The target is signal peptidase I from the Terrabacteria group: MSSESDSPTPQTPPAQPAASQPKADSPLMEGIKTIGLSVVLALGIRTFVAEARYIPSESMLPTLEVNDRLIVEKISYHFNPPRRGDIIVFHPTEALKQQNPSLNEAFIKRVIGLPGETVQVTGGRVLINGQPLEENYIQSPPDYQWGPEKVPADSFLVLGDNRNNSYDSHFWGYVPRQNIIGRAVVRFWPVNRLGELGPPPSY

The starting design is an 84-residue minibinder: MLTESQRAYRIAKRIFEFVDEVMDILGYKDQEPMRDLSEKLKEAMEENKNGEMTKEILILLIGYVLLAIVYIENGPNIEKPKAR

The predicted pose of the binder on its target:
């Protein structure tokens, strides 16, 4: 003799177990992922788009002054070669590194000679293929003689705007295109001299 | 409906506010270049009644962001990276 107790009423089960949902990352893990993504984005921008550079020397007077901070853009030289008059930032050449093996600082100079051109400095003037180059951006006429020399393929002759106080191509030769980091475009500090980098070249 | 220039300015303002807060937290605004840029950007944005992107605001913002990247990568070393 068994007695049936209870008239069971079916009940809707409680809400679905939380374990069936994907577990959200901890606040610490989310913080780590956010920092990691930010670092990757910052490095990507610096590597491919643009970077800030500090000016420690007088070699680009009057265009650039000591303590200037510049925006250097890295995009255009993926698509177009450097043009005459561009202000470029570049890694030390092999000639420069032989003089100072610990040298890892970038240099900034103006592109004067393009691949295949014959460049000469004489009579206080730069000659490109025998023709005087009009230069509205220099501190003083060059007081030295150089060349004539033909600029090699894929290389550039560069000079500082402060012609007589610049350690540039007239001492150590040409800059290979592969050494070029980017093109200096604007000064962003000091804020009272914010803007473009001197007059555009007349040529 | 906002113009493209006004949309760009609103984005620029949000970017500046975020980066400025991060630089504040990290203490990098004690450095003269970061302080000067932050103050000049705030001034330029205050004066920008039309809410339009301007060349001045764009240069200041890009410079500020790039300098922030320098300080994050190198610490507050105001003389790097150099271009001789």
């Amino acid at each position: 003799m068994s007695s049936e107790s209870d008239s069971p009423t079916p009940q809707t089960p409680p809400a679905q177990p939380a374990a069936s949902q994907p577990k959200a990352d901890s606040p610490l893990m989310e913080g780590i992922k956010t920092i990691g993504l930010s670092v990757v984005l910052a490095l990507g921008i610096r590597t491919f788009v643009a970077e800030a550079r500090y000016i420690p020397s007088e070699s680009m007077l009057p265009t650039l002054e000591v303590n200037d901070r510049l925006i250097v853009e890295k995009i255009s030289y993926h698509f177009n070669p450097p043009r005459r008059g561009d202000i470029i930032v570049f890694h030390p050449t092999e000639a420069l590194k032989q003089q100072n093996p610990s040298l890892n600082e970038a240099f900034i100079k103006r592109v004067i000679g393009l691949p295949g051109e014959t460049v000469q400095v004489t009579g206080g003037r730069v000659l490109i293929n025998g023709q005087p180059l009009e230069e509205n951006y220099i501190q003083s006429p060059p007081d030295y003689q150089w060349g004539p020399e033909k600029v090699p393929a894929d290389s550039f002759l560069v000079l500082g705007d402060n012609r007589n106080n610049s350690y540039d191509s007239h001492f150590w030769g040409y800059v290979p295109r592969q050494n070029i980091i980017g093109r200096a475009v604007v000064r962003f500090w000091p804020v009272n001299r914010l803007g473009e980098l001197g007059p555009p070249p007349s040529y | 409906m906002l113009t493209e220039s006004q949309r760009a300015y609103r984005i620029a303002k949000r970017i500046f506010e975020f980066v400025d807060e991060v630089m504040d937290i990290l203490g990098y605004k004690d450095q003269e270049p970061m302080r000067d840029l932050s103050e000049k950007l705030k001034e330029a944005m205050e004066e920008n009644k039309n809410g339009e992107m301007t060349k001045e605001i764009l240069i200041l913002l890009i410079g500020y962001v790039l300098l922030a990247i320098v300080y994050i990568e190198n610490g507050p070393n105001i003389e790097k990276p150099k271009a001789r």

The site spans a target helix bearing Ala42 and Arg46, strands bearing Ala52, Tyr54 and Ile71, and a hydrophobic patch around Phe188 and Trp189. The binder meets it with its second and third helices and its C-terminal tail. All structures and outcomes here come from computation, not measurement. Each design makes one replacement in the incumbent, the best binder so far.

## Design 1: position 69

Valine goes in place of the binder's Ile69, a third-helix residue resting on the target's Ala42. The binder bearing valine is predicted to underperform the incumbent. Val69 still meets Ala42 and adds Arg46, so the contacts do not explain the decline, though valine's weaker preference for helices may contribute. Isoleucine stays.

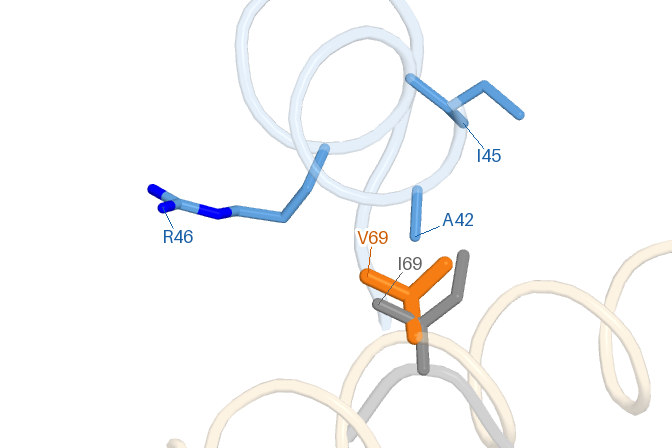
Valine in place of Ile69 near the target's Ala42, Ile45 and Arg46, with the old side chain gray, the new one orange and target residues blue. Each close-up shows one of several predicted models, with close polar atoms joined by dashes; the text goes by what most predictions agree on, which may be fewer bonds.

## Design 2: position 78

Proline goes in place of Ile78, a tail residue whose backbone hydrogen-bonds to the target's Arg69. The prediction is that this variant binds better. The hydrogen bond survives, and the binder's Glu56 gains contact with the target's Leu194. Proline's ring restricts the backbone and may hold the tail in a suitable shape. Pro78 joins the incumbent.

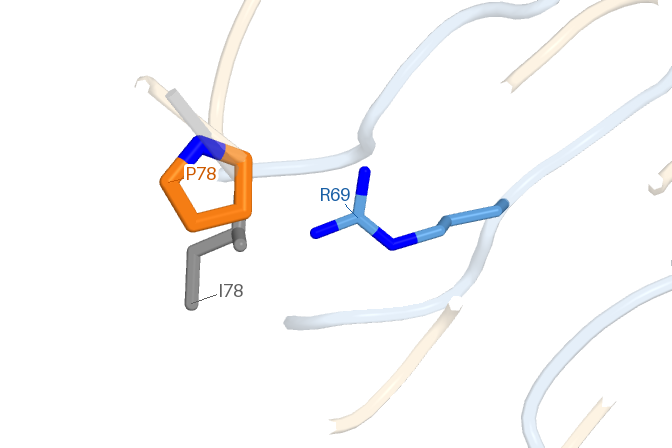
Proline in place of Ile78, with the target's Arg69.

## Design 3: position 63

Methionine goes in place of Gly63, which only grazes the target's Ile71 and Phe188 from the third helix. The variant's computed binding falls far below the incumbent's. No reliable bound arrangement emerges. The helix probably lies too close to the target here to admit a long side chain, and glycine stays.

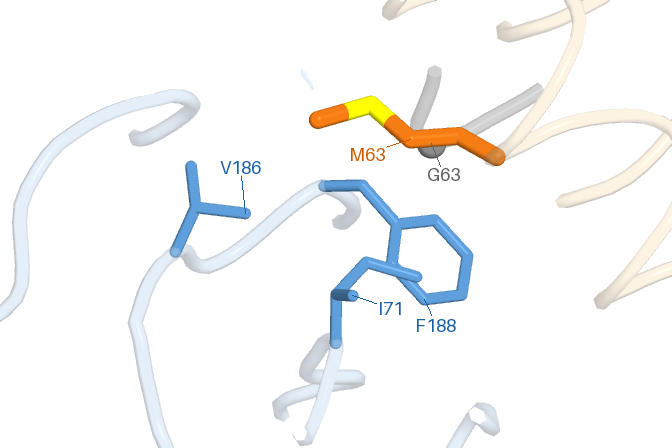
Methionine in place of Gly63, with the target's Ile71, Val186 and Phe188.

## Design 4: position 73

Aspartate goes in place of Glu73, a third-helix residue that touches the target's Leu43 and forms a salt bridge with its Arg46. The variant is expected to bind far less strongly. Asp73 keeps the bridge but loses Leu43, and contacts shift elsewhere. Being one carbon shorter, it may reach Arg46 only by straining the fit. Glutamate stays.

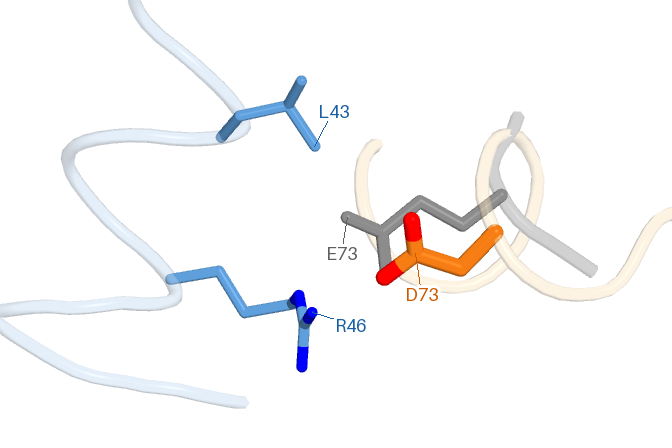
Aspartate in place of Glu73, with the target's Leu43 and Arg46.

## Design 5: position 66

Lysine goes in place of Leu66, which extends from the third helix onto the target's Ala50, Glu51 and Ile71. With lysine, the binder's predicted hold loosens sharply. The model cannot place this variant with confidence. A charged group is probably costly to bury against this largely nonpolar surface, and leucine stays.

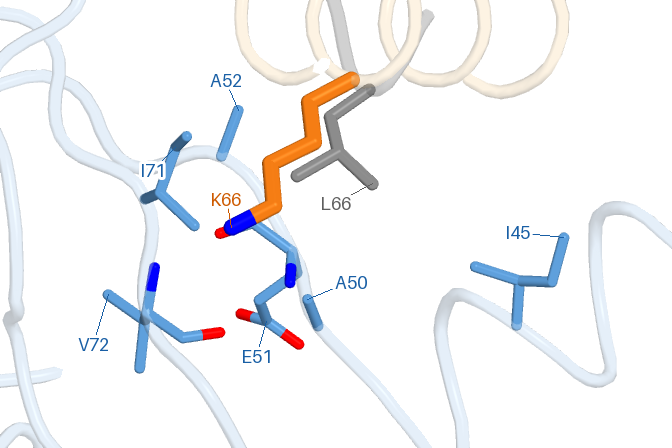
Lysine in place of Leu66, laid onto the earlier design's pose, with the target's Ala50, Glu51, Ala52 and Ile71.

## Design 6: position 37

Alanine goes in place of Leu37, a second-helix residue lying against the target's Phe188 and Trp189. The binder bearing alanine underperforms the incumbent in the prediction. Ala37 loses both aromatic partners and merely brushes the target's Val191. A methyl group seems too small to cover this patch, so leucine stays.

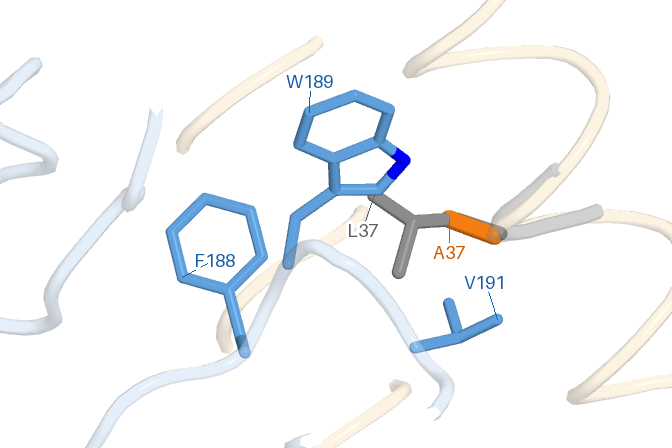
Alanine in place of Leu37, with the target's Phe188, Trp189 and Val191.

## Design 7: position 70

Asparagine goes in place of Val70, a third-helix residue in faint contact with the target's Ala52. Here the model says that the variant binds better. Asn70 hydrogen-bonds to the backbone of Ala52, and the binder's Leu66 also meets that residue, although contacts with the target's Phe188 and Leu194 are lost elsewhere. The amide likely satisfies a polar group on the strand that valine cannot. Asn70 is carried forward.

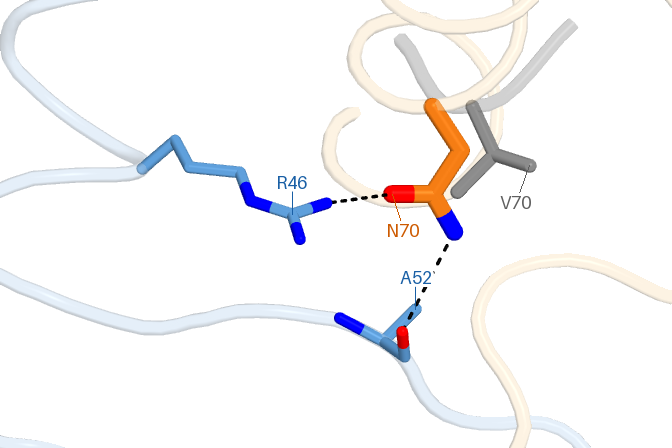
Asparagine in place of Val70, with the target's Arg46 and Ala52.

## Design 8: position 22

Serine goes in place of Val22, a first-helix residue with no persistent target contact. The variant's predicted binding falls below the incumbent's. Serine makes no lasting contact either, so the interface offers no explanation. Valine may support the binder's own fold, and it stays.

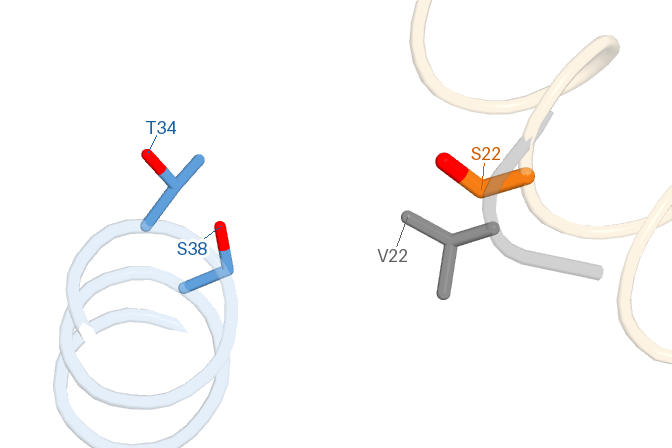
Serine in place of Val22, with the target's Thr34 and Ser38.

## Design 9: position 84

Serine goes in place of the terminal Arg84, which touches the target's Pro56 and Phe107, forms a salt bridge with Glu105, and bonds backbone to backbone with Ala106 and Ile108. The variant is expected to bind about as strongly as the incumbent. Only the Ala106 bond remains, suggesting that the arginine side chain contributes little overall. The incumbent is unchanged.

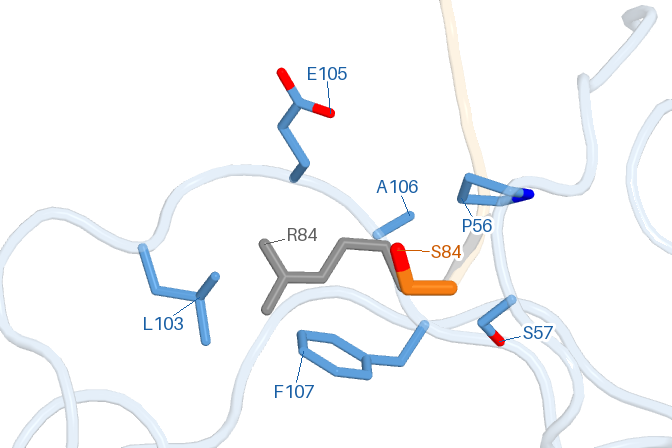
Serine in place of Arg84, with the target's Pro56, Glu105, Ala106 and Phe107.

## Design 10: position 79

Lysine goes in place of Glu79, a tail residue resting against the target's Tyr54. With lysine, the modelled hold is essentially unchanged. Lys79 meets the same ring, so the contact probably depends on the hydrocarbon stem both residues share, whatever their charge. Glutamate stays.

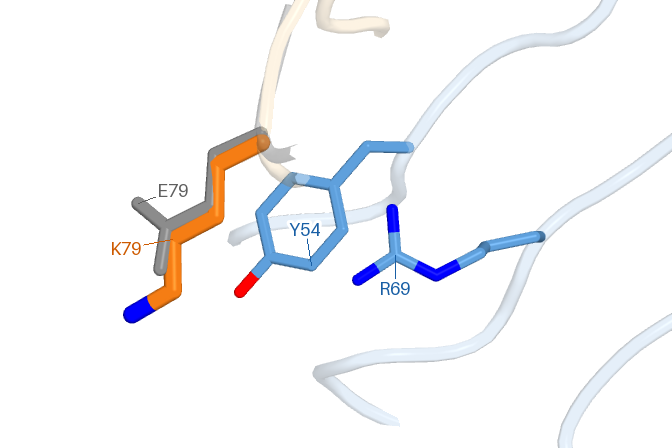
Lysine in place of Glu79, with the target's Tyr54 and Arg69.

## Design 11: position 84

Aspartate goes in place of Arg84, reversing the charge that pairs with the target's Glu105. The binder bearing aspartate is predicted to perform like the incumbent. Asp84 loses the salt bridge, keeps the target's Pro56 and Ala106, and gains hydrogen bonds to Ser57 and, through its backbone, Lys109. As with serine, the salt bridge appears dispensable. Arginine stays.

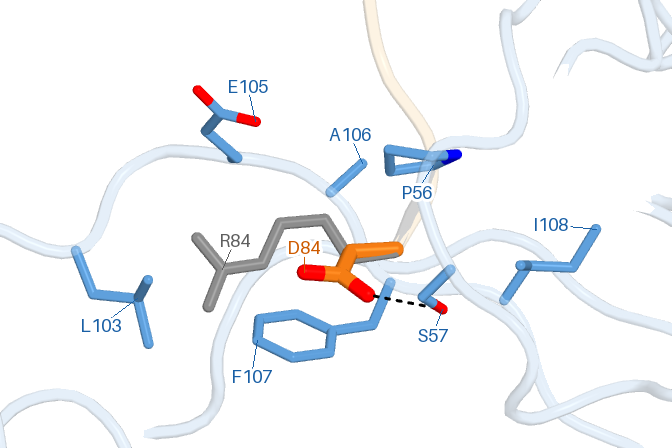
Aspartate in place of Arg84, with the target's Pro56, Ser57, Glu105 and Ala106.

## Design 12: position 66

Isoleucine goes in place of Leu66, which now covers the target's Ala50, Glu51, Ala52 and Ile71. The computed verdict is that this variant binds far worse. Ile66 loses Ala50, and the binder's Asn70 loses its hydrogen bond to Ala52. Branching next to the backbone may disturb how the helix sits. Taken with lysine, this suggests that the position needs leucine's shape as well as its hydrophobicity. Leucine stays.

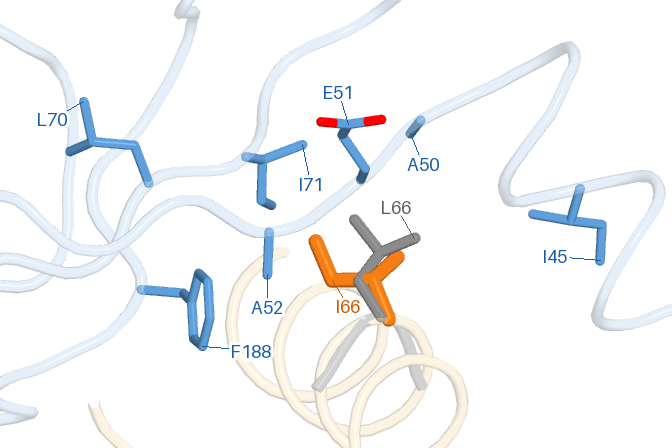
Isoleucine in place of Leu66, with the target's Ala50, Glu51, Ala52 and Ile71.

## Design 13: position 81

Threonine goes in place of Pro81, a tail residue that leans on the target's Arg53 and bonds backbone to backbone with Tyr54. The variant's predicted binding surpasses the incumbent's. Thr81 keeps the bond but leaves Arg53. The binder's Pro78 trades the target's Arg69 for Tyr54, its Leu67 gains the target's Arg69 and Phe188, and its Glu79 and Ala83 give up contact with Tyr54 and Val89, respectively. Threonine favors extended backbones and may let the tail settle better along the strand. Thr81 joins the incumbent.

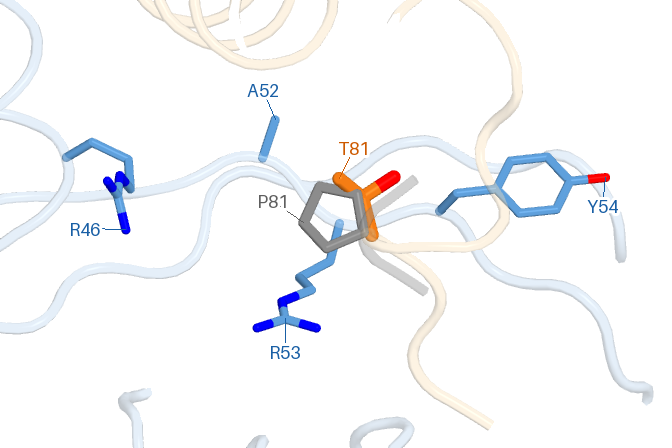
Threonine in place of Pro81, with the target's Arg53 and Tyr54.

## Design 14: position 71

Arginine goes in place of the binder's Tyr71, a third-helix residue just within reach of the target's Arg69. The variant is expected to bind less strongly. The new side chain finds no stable partner, and several contacts lapse, including a salt bridge from the binder's Lys55 to the target's Glu196. Repulsion between the arginines is one possible cause. Tyrosine stays.

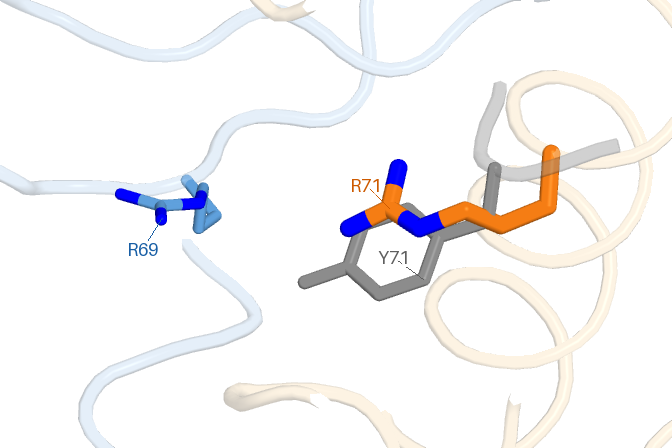
Arginine in place of Tyr71, with the target's Arg69.

## Design 15: position 84

Glutamine goes in place of Arg84, the partner of the target's Pro56, Glu105, Ala106 and Phe107. With glutamine, the predicted hold stays about the same. Gln84 loses Glu105, keeps the others and adds a backbone bond to the target's Ile108. Every residue tried here preserves the backbone bond to Ala106, which may explain the tolerance. Arginine stays.

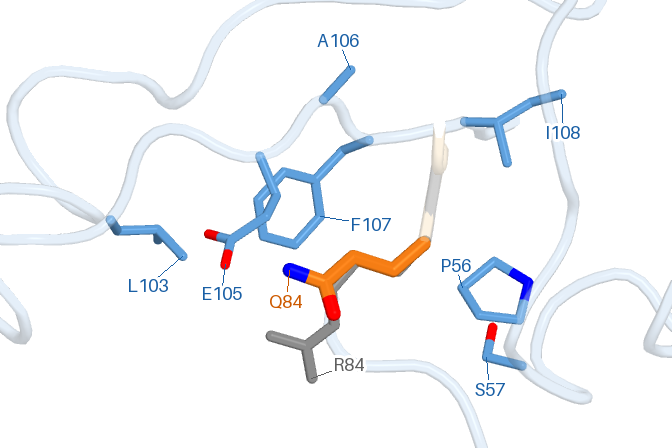
Glutamine in place of Arg84, with the target's Pro56, Ala106, Phe107 and Ile108.

## Design 16: position 33

Glutamate goes in place of Pro33, a second-helix residue touching the target's Arg69 and Trp189. The binder bearing glutamate is predicted to underperform the incumbent. Glu33 keeps both contacts and adds a salt bridge to Arg69, but the binder's Leu67 loses that arginine and its Lys55 loses the target's Glu196. The new bridge may not repay these losses or the loss of proline's rigidity. Proline stays.

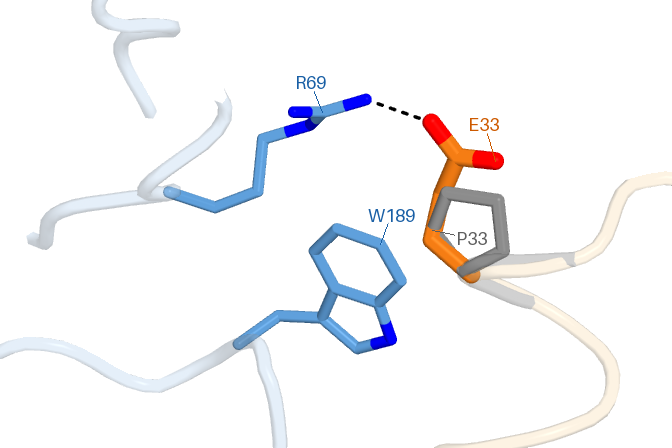
Glutamate in place of Pro33, with the target's Arg69 and Trp189.

## What the target asks of a binder

The best binder is design 13, which combines Asn70, Pro78 and Thr81 and is predicted to bind far better than the start, with a confidently modelled interface: MLTESQRAYRIAKRIFEFVDEVMDILGYKDQEPMRDLSEKLKEAMEENKNGEMTKEILILLIGYVLLAINYIENGPNPEKTKAR

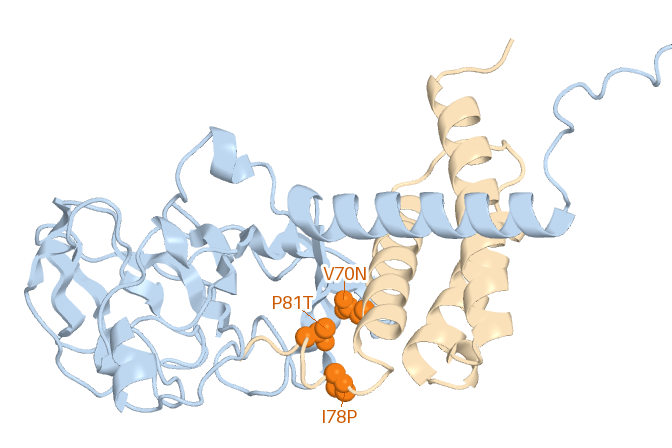
The final complex, with the target pale blue, the binder pale orange and side chains that differ from the start as orange spheres.

The predictions favor a closely fitted third helix on the binder: glycine at 63, leucine at 66 against the target's strands, and isoleucine at 69 over the target's Ala42. Its polar anchors are asparagine at 70 for the backbone of the target's Ala52 and full-length glutamate at 73 for the target's Arg46. On the second helix, they favor proline at 33 and a large hydrophobic residue such as leucine at 37, covering the target's Phe188 and Trp189.

The tail appears to work mainly through its backbone, pairing with the target's Tyr54 and Ala106. It does best with proline at 78 and threonine at 81, while 79 and 84 tolerate either charge.

The predictions disfavor bulk at 63, lysine or isoleucine at 66, shorter side chains at 37, 69 and 73, arginine at 71, and serine at 22, even though that position makes no steady contact. Nor do they reward a salt bridge for its own sake, as glutamate at 33 shows.